Side-chain swaps in a minibinder against a Kutzneria protease inhibitor

The target was a subtilase-type protease inhibitor from Kutzneria.

Target sequence: MLRQLWVASLVLLSAVTVDQQGGVALRADEPQVGSELQLTKVAGAGDTVKRLERVLLCDPVGGDHPYGDAACHDLSVASSDFDHLPGDPNGVCATGSRHYDPVTVSATGIWEGTPITFEKTYDNPCKLRLHTGPVFEF

Starting binder sequence: MLSRRERQRRRLRRLRRILRRVRRNPAGYSRAEMEALQAEFPAAPGAGKLAWSLRRIYRARFEQ

Here is the predicted structure of the unmutated complex.
């Protein structure tokens, strides 16, 4: 009967060389792509039109938007679909705020690397707030 | 002297406490008090969700 003996001649050539991982350079080169949007709101009628502008940065949150964290969150939930923003679903429009008082909003820029263009006119500021929540609340 | 990040963390904790107190008893705050509290939030980077929450309480009470 032939028996095979395992000779454990494991010459572990432990080249105790410190593995240098170049992960720092790779992480430094990774895109820090966030989102950057120019938001505008034009309100009023006749000779008293008012134009307001805000820059919104997301991931990380920045710019001069007063509710930037909330705006970025709602845009992320809607995947930048301004027509399907969460809005303010429990909001109420008082009778004095339901008349026709048009407000036009726009957004242009980059959302997660994708160009975005949006423009819409709402019948009044209250409808704007119900549909868009914090995004154009400036 | 506190670092910028430490000042921001302390500010955010303060704003969270303010919002919690207002949520527990919204009627305990006057219009003027609520407006003063809202003014503290626009200057706080990273506080936008807290600021928005306080704004909604204000509107529900004073801008129906």
């Amino acid at each position: 009967m032939l028996r095979q003996l395992w000779v454990a001649s494991l010459v572990l050539l432990s080249a105790v060389t410190v593995d240098q991982q170049g992960g720092v350079a790779l992480r430094a080169d990774e895109p820090q792509v966030g989102s950057e949007l120019q938001l505008t709101k034009v309100a009023g009628a006749g000779d008293t039109v008012k134009r307001l502008e805000r820059v919104l940065l997301c991931d990380p949150v920045g710019g001069d938007h007063p509710y930037g964290d909330a705006a970025c969150h709602d845009l992320s939930v809607a995947s930048s679909d301004f027509d399907h923003l969460p809005g303010d679903p429990n909001g109420v429009c008082a009778t004095g705020s339901r008349h026709y008082d048009p407000v036009t909003v726009s957004a242009t820029g980059i959302w997660e690397g994708t160009p975005i263009t949006f423009e819409k006119t709402y019948d009044n500021p209250c409808k704007l707030r119900l549909h868009t929540g914090p995004v154009f609340e400036f | 002297m506190l670092s910028r990040r430490e000042r921001q963390r302390r500010r955010l904790r303060r704003l969270r406490r303010i919002l919690r107190r207002v949520r527990r008893n919204p009627a305990g705050y006057s219009r003027a008090e609520m407006e003063a509290l809202q003014a503290e939030f626009p200057a706080a980077p990273g506080a936008g969700k807290l600021a928005w929450s306080l704004r909604r309480i204000y509107r529900a009470r004073f801008e129906q």

All structures and binding outcomes described here were computed, not measured.

The first design swapped binder Arg55 to Ile, and the predicted outcome was a less stable complex than with the starting binder, which served as the reference. Arg55, in the binder's third helix, had rested against target Tyr67 and formed a salt bridge with target Glu137. The variant could not be placed reliably on the target. Isoleucine's lack of charge or its branching close to the backbone may have mattered, but these could not be told apart.

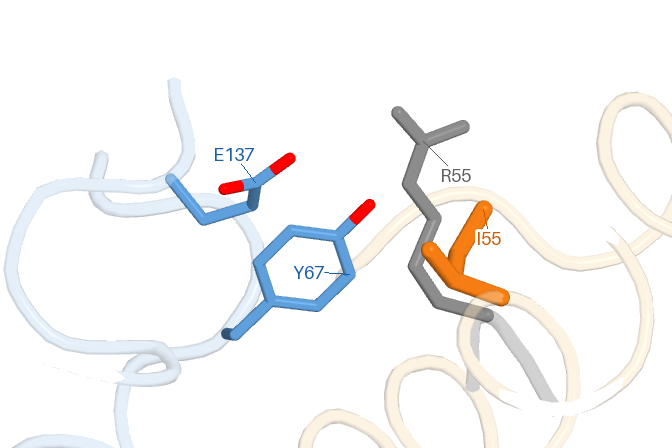
Arg55 to Ile near target Tyr67 and Glu137, with the old side chain gray, the new one orange and target residues blue. Only one of the repeated predictions is pictured each time, with dashes for its possible hydrogen bonds; the text counts only contacts that most of the models share.

Under Gly48 to Ser with Lys49 to His, predicted binding was worse. Both positions lie in the binder's third helix. In the reference, the Gly48 backbone hydrogen-bonded to target Asp69, and Lys49 lay along Asp69, Ala70 and His73 of a target helix. No dependable bound structure emerged, and the loss could not be assigned to either swap.

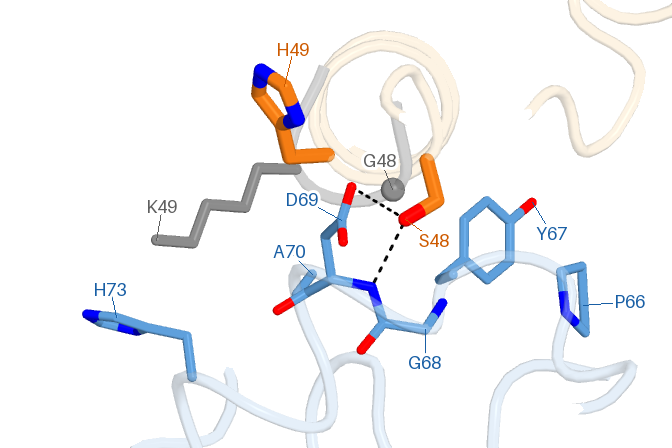
Gly48 to Ser and Lys49 to His, with target Tyr67, Asp69, Ala70 and His73.

According to the structural model, Lys49 to Val decreased binding. The variant's position on the target was uncertain, so its contacts could not be read. Valine is short and branched, and probably could not cover target Asp69, Ala70 and His73 as lysine's long, flexible chain had.

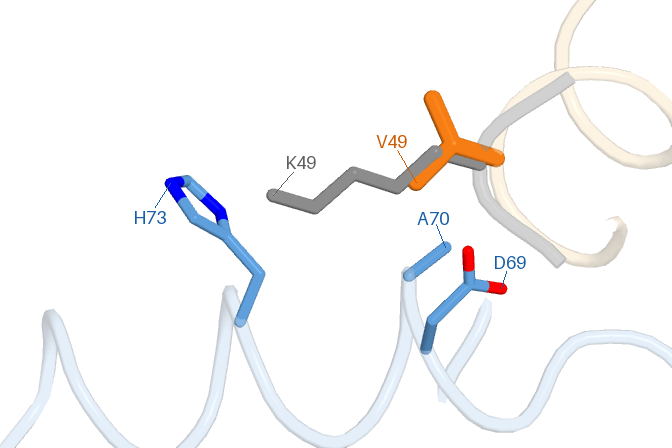
Lys49 to Val beside target Asp69, Ala70 and His73.

For the Gly48 to Asn design, binding was expected to be weaker than the reference's. Again no trustworthy arrangement was found. Glycine has no side chain, which lets a backbone approach its partner closely, so asparagine may have crowded the spot where the binder hydrogen-bonded to target Asp69.

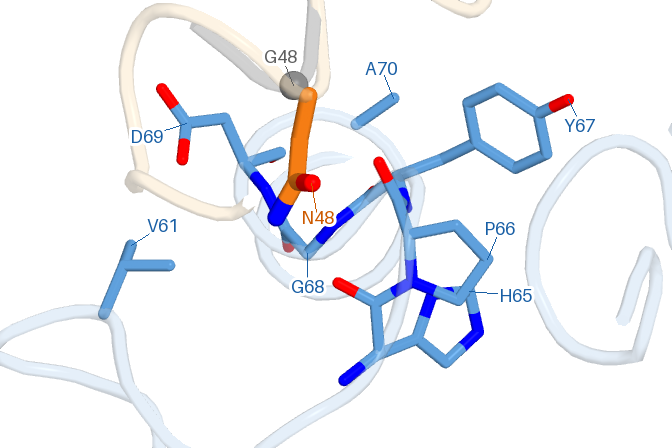
Gly48 to Asn, laid onto the earlier design's pose, with target residues His65 through Ala70.

Gly48 to Leu together with Arg56 to Glu, set against the reference, was predicted to bind more weakly. Binder Arg56, further along the third helix, had formed a salt bridge with Asp88 in a target loop. Glutamate would bring a like charge toward that aspartate, while leucine would add bulk near target Asp69. Either could have hurt, and the complex was too uncertain to show which.

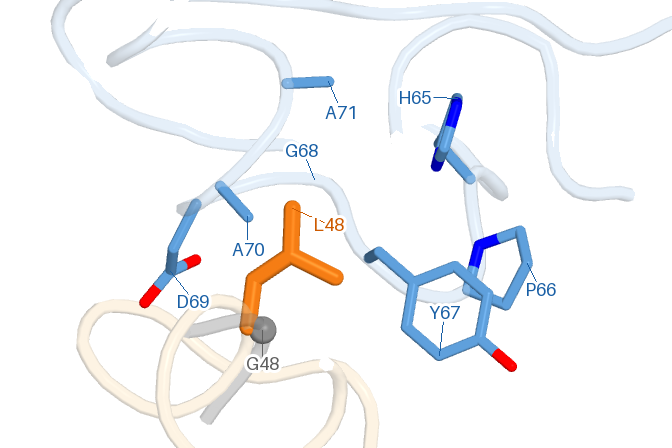
Gly48 to Leu, laid onto the earlier design's pose, with target residues His65 through Ala71.

The modelled outcome of Lys49 to Phe with Arg56 to Tyr was a destabilized complex. Two flexible, positive binder side chains became rigid rings, one facing target Asp69, Ala70 and His73 and the other facing Asp88. Poorer fit or lost charge attraction could explain this, but no well-defined complex was available to check. The starting binder remained the reference.

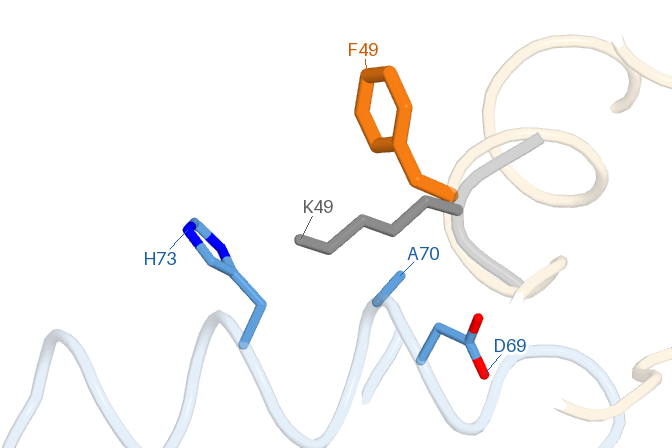
Lys49 to Phe, laid onto the earlier design's pose, beside target Asp69, Ala70 and His73.

With Arg55 to Lys and Arg59 to Gln, computed binding was better. Binder Lys55 kept the contact with target Tyr67 and the salt bridge to Glu137, and also packed against that glutamate. Arg59, in the same helix, had paired with Glu137 too, but sat close to the like charge of target Arg129. Neutral Gln59 gave up the pairing and still touched Arg129, which now formed a salt bridge with binder Glu63. Relief of repulsion was a plausible cause, though neither swap was isolated. Both were carried into the new reference.

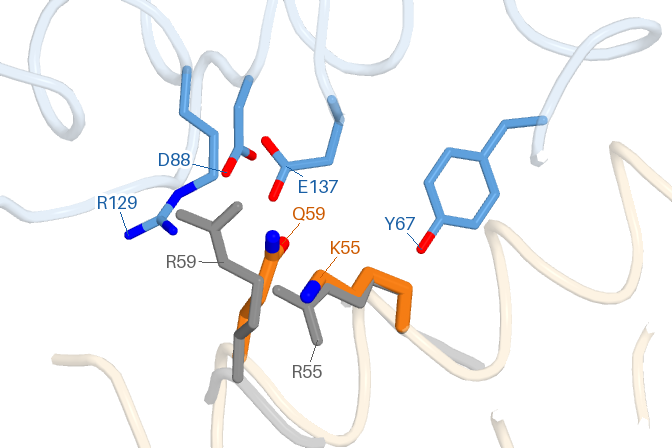
Arg55 to Lys and Arg59 to Gln, with target Tyr67, Asp88, Arg129 and Glu137.

In the model, Lys49 to Arg left binding about the same. Arg49 reached target Asp74 for a salt bridge and hydrogen-bonded to the backbone of Ala70, but no longer lay against Asp69 or His73. Other contacts shifted: binder Trp52 and Arg56 gained packing on target Asp88, while Trp52 left Ala70 and Lys55 left Tyr67. Gains and losses apparently cancelled, and the swap was not kept.

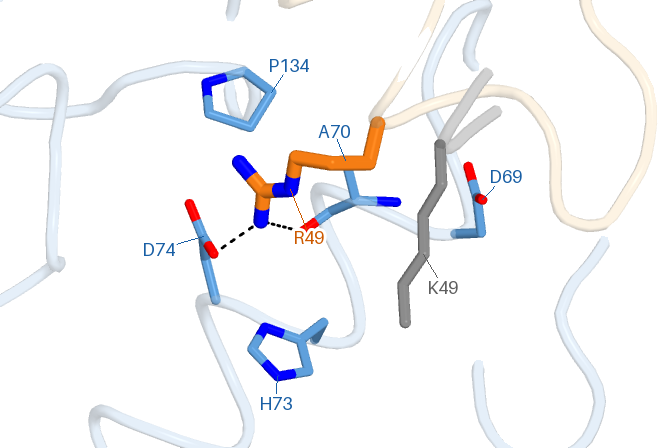
Lys49 to Arg, with target Asp69, Ala70, His73, Asp74 and Pro134.

The Gly48 to Tyr design was expected to bind far more weakly than the reference. It had no reliable placement on the target. As with asparagine, the likely trouble was a side chain where the binder's backbone needed to approach target Asp69, and a large ring would be especially hard to accommodate.

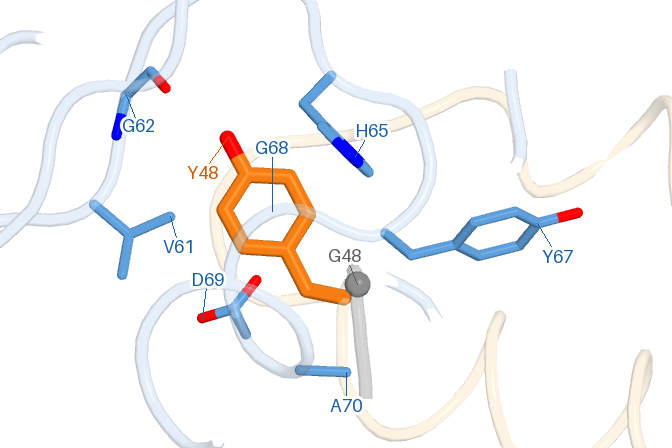
Gly48 to Tyr, laid onto the earlier design's pose, with target Val61, His65, Tyr67 and Asp69.

Gln59 to His, compared with the reference, gave stronger predicted binding. Histidine kept the packing on target Arg129 and added a hydrogen bond to Glu137. Binder Gln64 also settled against target Val92 and bonded to its backbone, although the salt bridges from binder Lys55 to Glu137 and from Glu63 to Arg129 were lost. A mostly uncharged ring that can donate a hydrogen bond seemed to suit a site between opposite charges. This design became the reference.

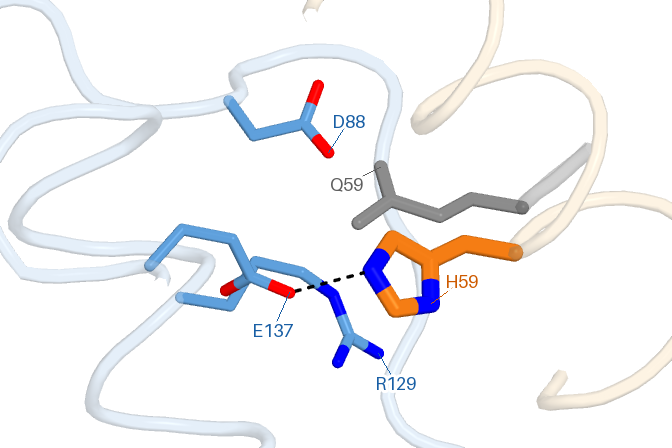
Gln59 to His, with target Asp88, Arg129 and Glu137.

Lys49 to Arg was then made in this reference, and the computed outcome was a less stable complex. This time arginine stayed on target Asp69, Ala70 and His73, with a backbone hydrogen bond to Asp69 and no bridge to Asp74. Binder Gln64 lost its hold on target Val92. The local contacts did not explain the decline, but the same swap evidently could fare differently in different backgrounds.

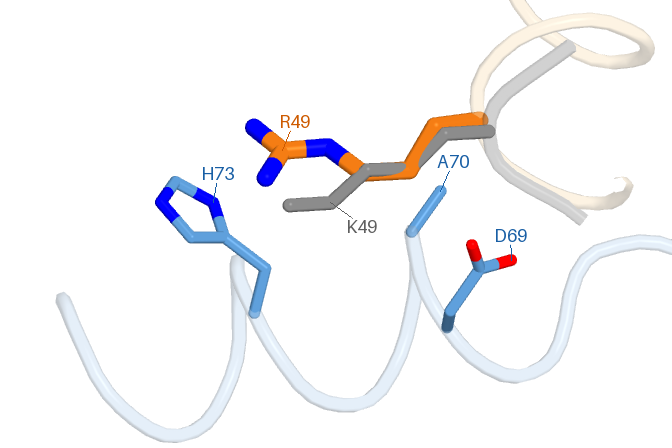
Lys49 to Arg beside target Asp69, Ala70 and His73.

Under Pro42 to Ile with Lys55 to Gln, modelled binding was better. Pro42, in the binder's second helix, had made no lasting contact, whereas Ile42 packed on target Pro66 and Tyr67, whose rings suit a nonpolar partner. Gln55 stayed against Tyr67 and Glu137 and hydrogen-bonded to the latter. Elsewhere, binder Gln38 bonded to target Tyr67, Glu63 bonded to Ser97 and Arg56 packed on Asp88, while Gln64 left Val92. Recruiting the second helix may have helped, but the credit could not be divided. Both swaps entered the reference.

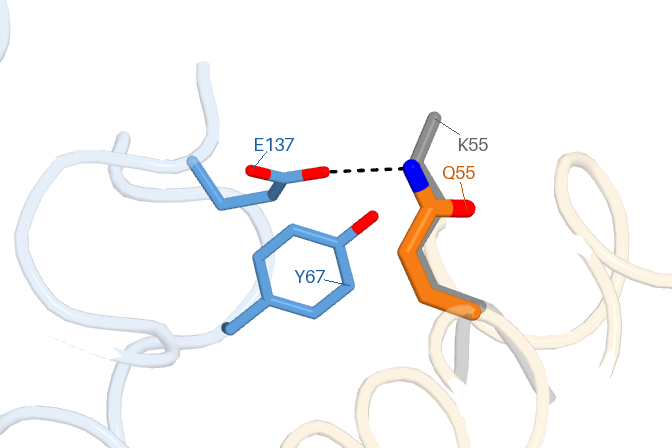
Lys55 to Gln, with target Tyr67 and Glu137.

The structural model indicated that Lys49 to Arg with Trp52 to Phe decreased binding. Binder Trp52, in the third helix, had spanned target Tyr67, Ala70, Asp88, Arg129, Gly133, Pro134 and Glu137, and the smaller phenylalanine retained all but Ala70. Arg49 turned toward target Asp74, leaving Asp69 and His73. Binder Arg56 formed a salt bridge with Asp88 in place of packing on it, while Gln55 lost its packing on Glu137 and Glu63 its bond to Ser97. Since Arg49 alone had already lowered predicted binding once, phenylalanine could not be singled out.

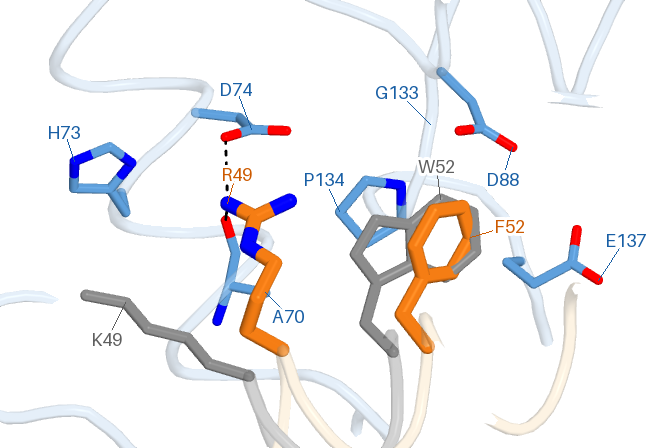
Trp52 to Phe and Lys49 to Arg, with target Ala70, His73, Asp74, Asp88, Pro134 and Glu137.

For the Gln55 to Leu design, binding was expected to be stronger than the reference's. Leucine kept only the packing on target Glu137, giving up Tyr67, and neither it nor binder His59 now hydrogen-bonded to that glutamate. The contacts did not account for the gain. Leucine favors helices more than glutamine or the isoleucine tried earlier, so it may have steadied the third helix, although isoleucine had been tried in a different background. Leu55 was carried forward.

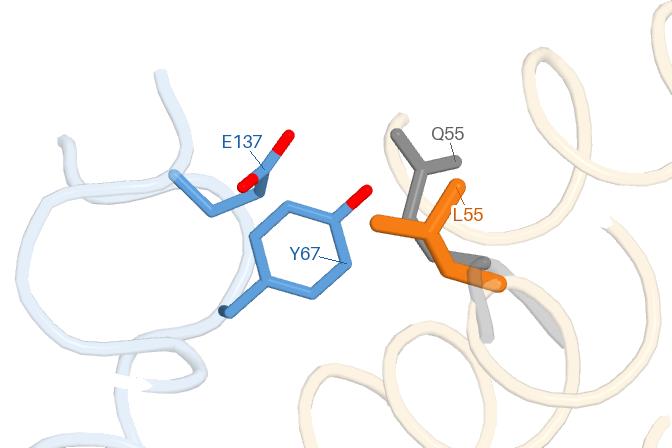
Gln55 to Leu, with target Tyr67 and Glu137.

Glu63 to Leu was weaker than the reference in predicted binding. From the loop at the binder's end, Glu63 had hydrogen-bonded to target Ser97 and the backbone of Ala94, and had regained its salt bridge with Arg129. Leucine could make none of these bonds and only grazed Ala94. Renewed packing of binder Gln64 on target Val92 apparently did not compensate.

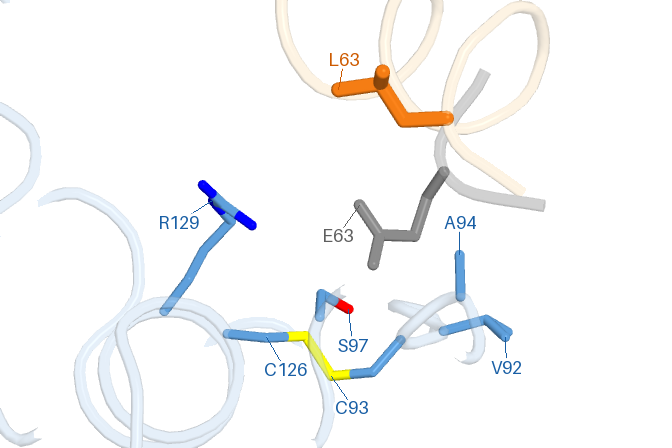
Glu63 to Leu, with target Val92, Ala94, Ser97 and Arg129.

The predicted outcome of Arg56 to His was a much less stable complex. Binder Arg56 had packed against target Asp88, which the shorter histidine scarcely reached. The reference showed no salt bridge here, so the large loss probably reflected arginine's reach and its general attraction to an acidic residue. The earlier glutamate and tyrosine designs were consistent with this, though each carried a second swap.

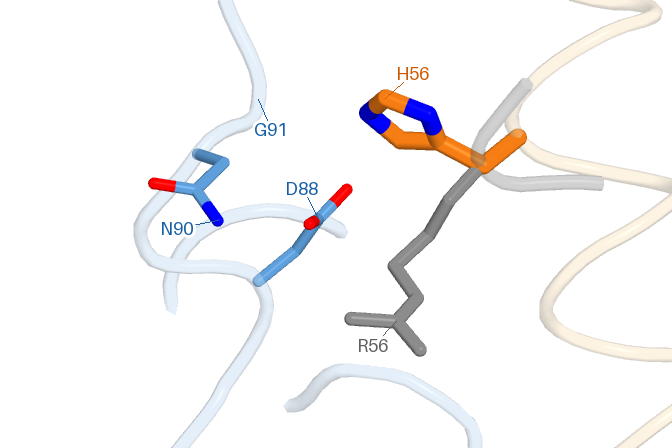
Arg56 to His, with target Asp88, Asn90 and Gly91.

With Gly48 to Ser and Lys49 to Tyr, computed binding was far worse. Ser48 touched target Tyr67 and hydrogen-bonded to the backbone of Asp69 and Ala70. Tyr49 packed on Ala70 and His73 and bonded to His73, but lost lysine's contacts with Asp69. Binder Trp52 came off target Tyr67, while Leu55 moved onto it and Arg56 bridged to Asp88. The helix may have been nudged out of its preferred seat, but these contacts did not explain so large a drop, and neither swap was isolated.

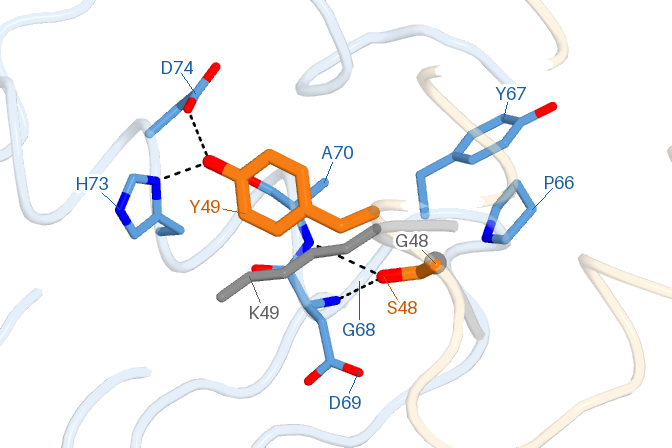
Lys49 to Tyr and Gly48 to Ser, with target Tyr67, Asp69, Ala70, His73 and Asp74.

The best design overall was the one made by Gln55 to Leu. It differed from the starting binder by Pro42 to Ile, Arg55 to Leu and Arg59 to His, had a confidently modelled interface, and was predicted to bind far better.

Final binder sequence: MLSRRERQRRRLRRLRRILRRVRRNPAGYSRAEMEALQAEFIAAPGAGKLAWSLLRIYHARFEQ

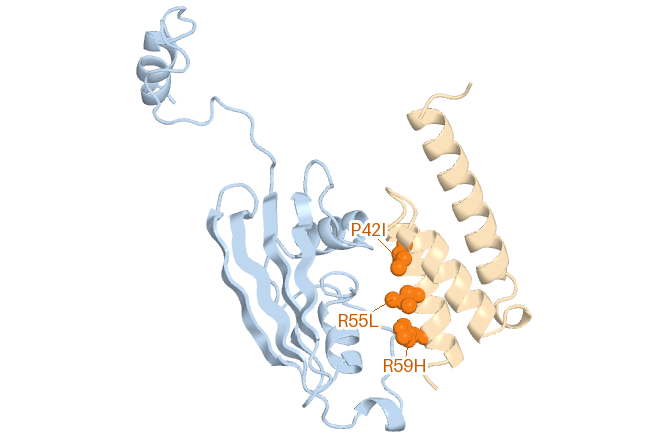
The whole final complex, with the target pale blue, the binder pale orange and side chains that differ from the start as orange spheres.

Taken together, the predictions favored a binder whose third helix carried most of the interface. They favored glycine at binder position 48, for a close backbone approach to target Asp69, and long, flexible lysine at 49, along Asp69, Ala70 and His73. Trp52 made the broadest contact, from target Tyr67 to Pro134 and Glu137, although it was never swapped alone. Position 56 did best with arginine facing target Asp88, position 59 with histidine beside Arg129, and position 55 with leucine, which showed that a salt bridge to Glu137 was dispensable. At the edges, the predictions favored acidic Glu63 for target Ala94, Ser97 and Arg129, and a design with nonpolar Ile42 on Pro66 and Tyr67, supported by a hydrogen bond from binder Gln38.

The predictions argued against adding a side chain at binder position 48, replacing Lys49, shortening Arg56 or making position 63 nonpolar. More tentatively, they disfavored isoleucine at 55 and a positive charge at 59 next to target Arg129. New hydrogen bonds or salt bridges alone were no assurance of better predicted binding.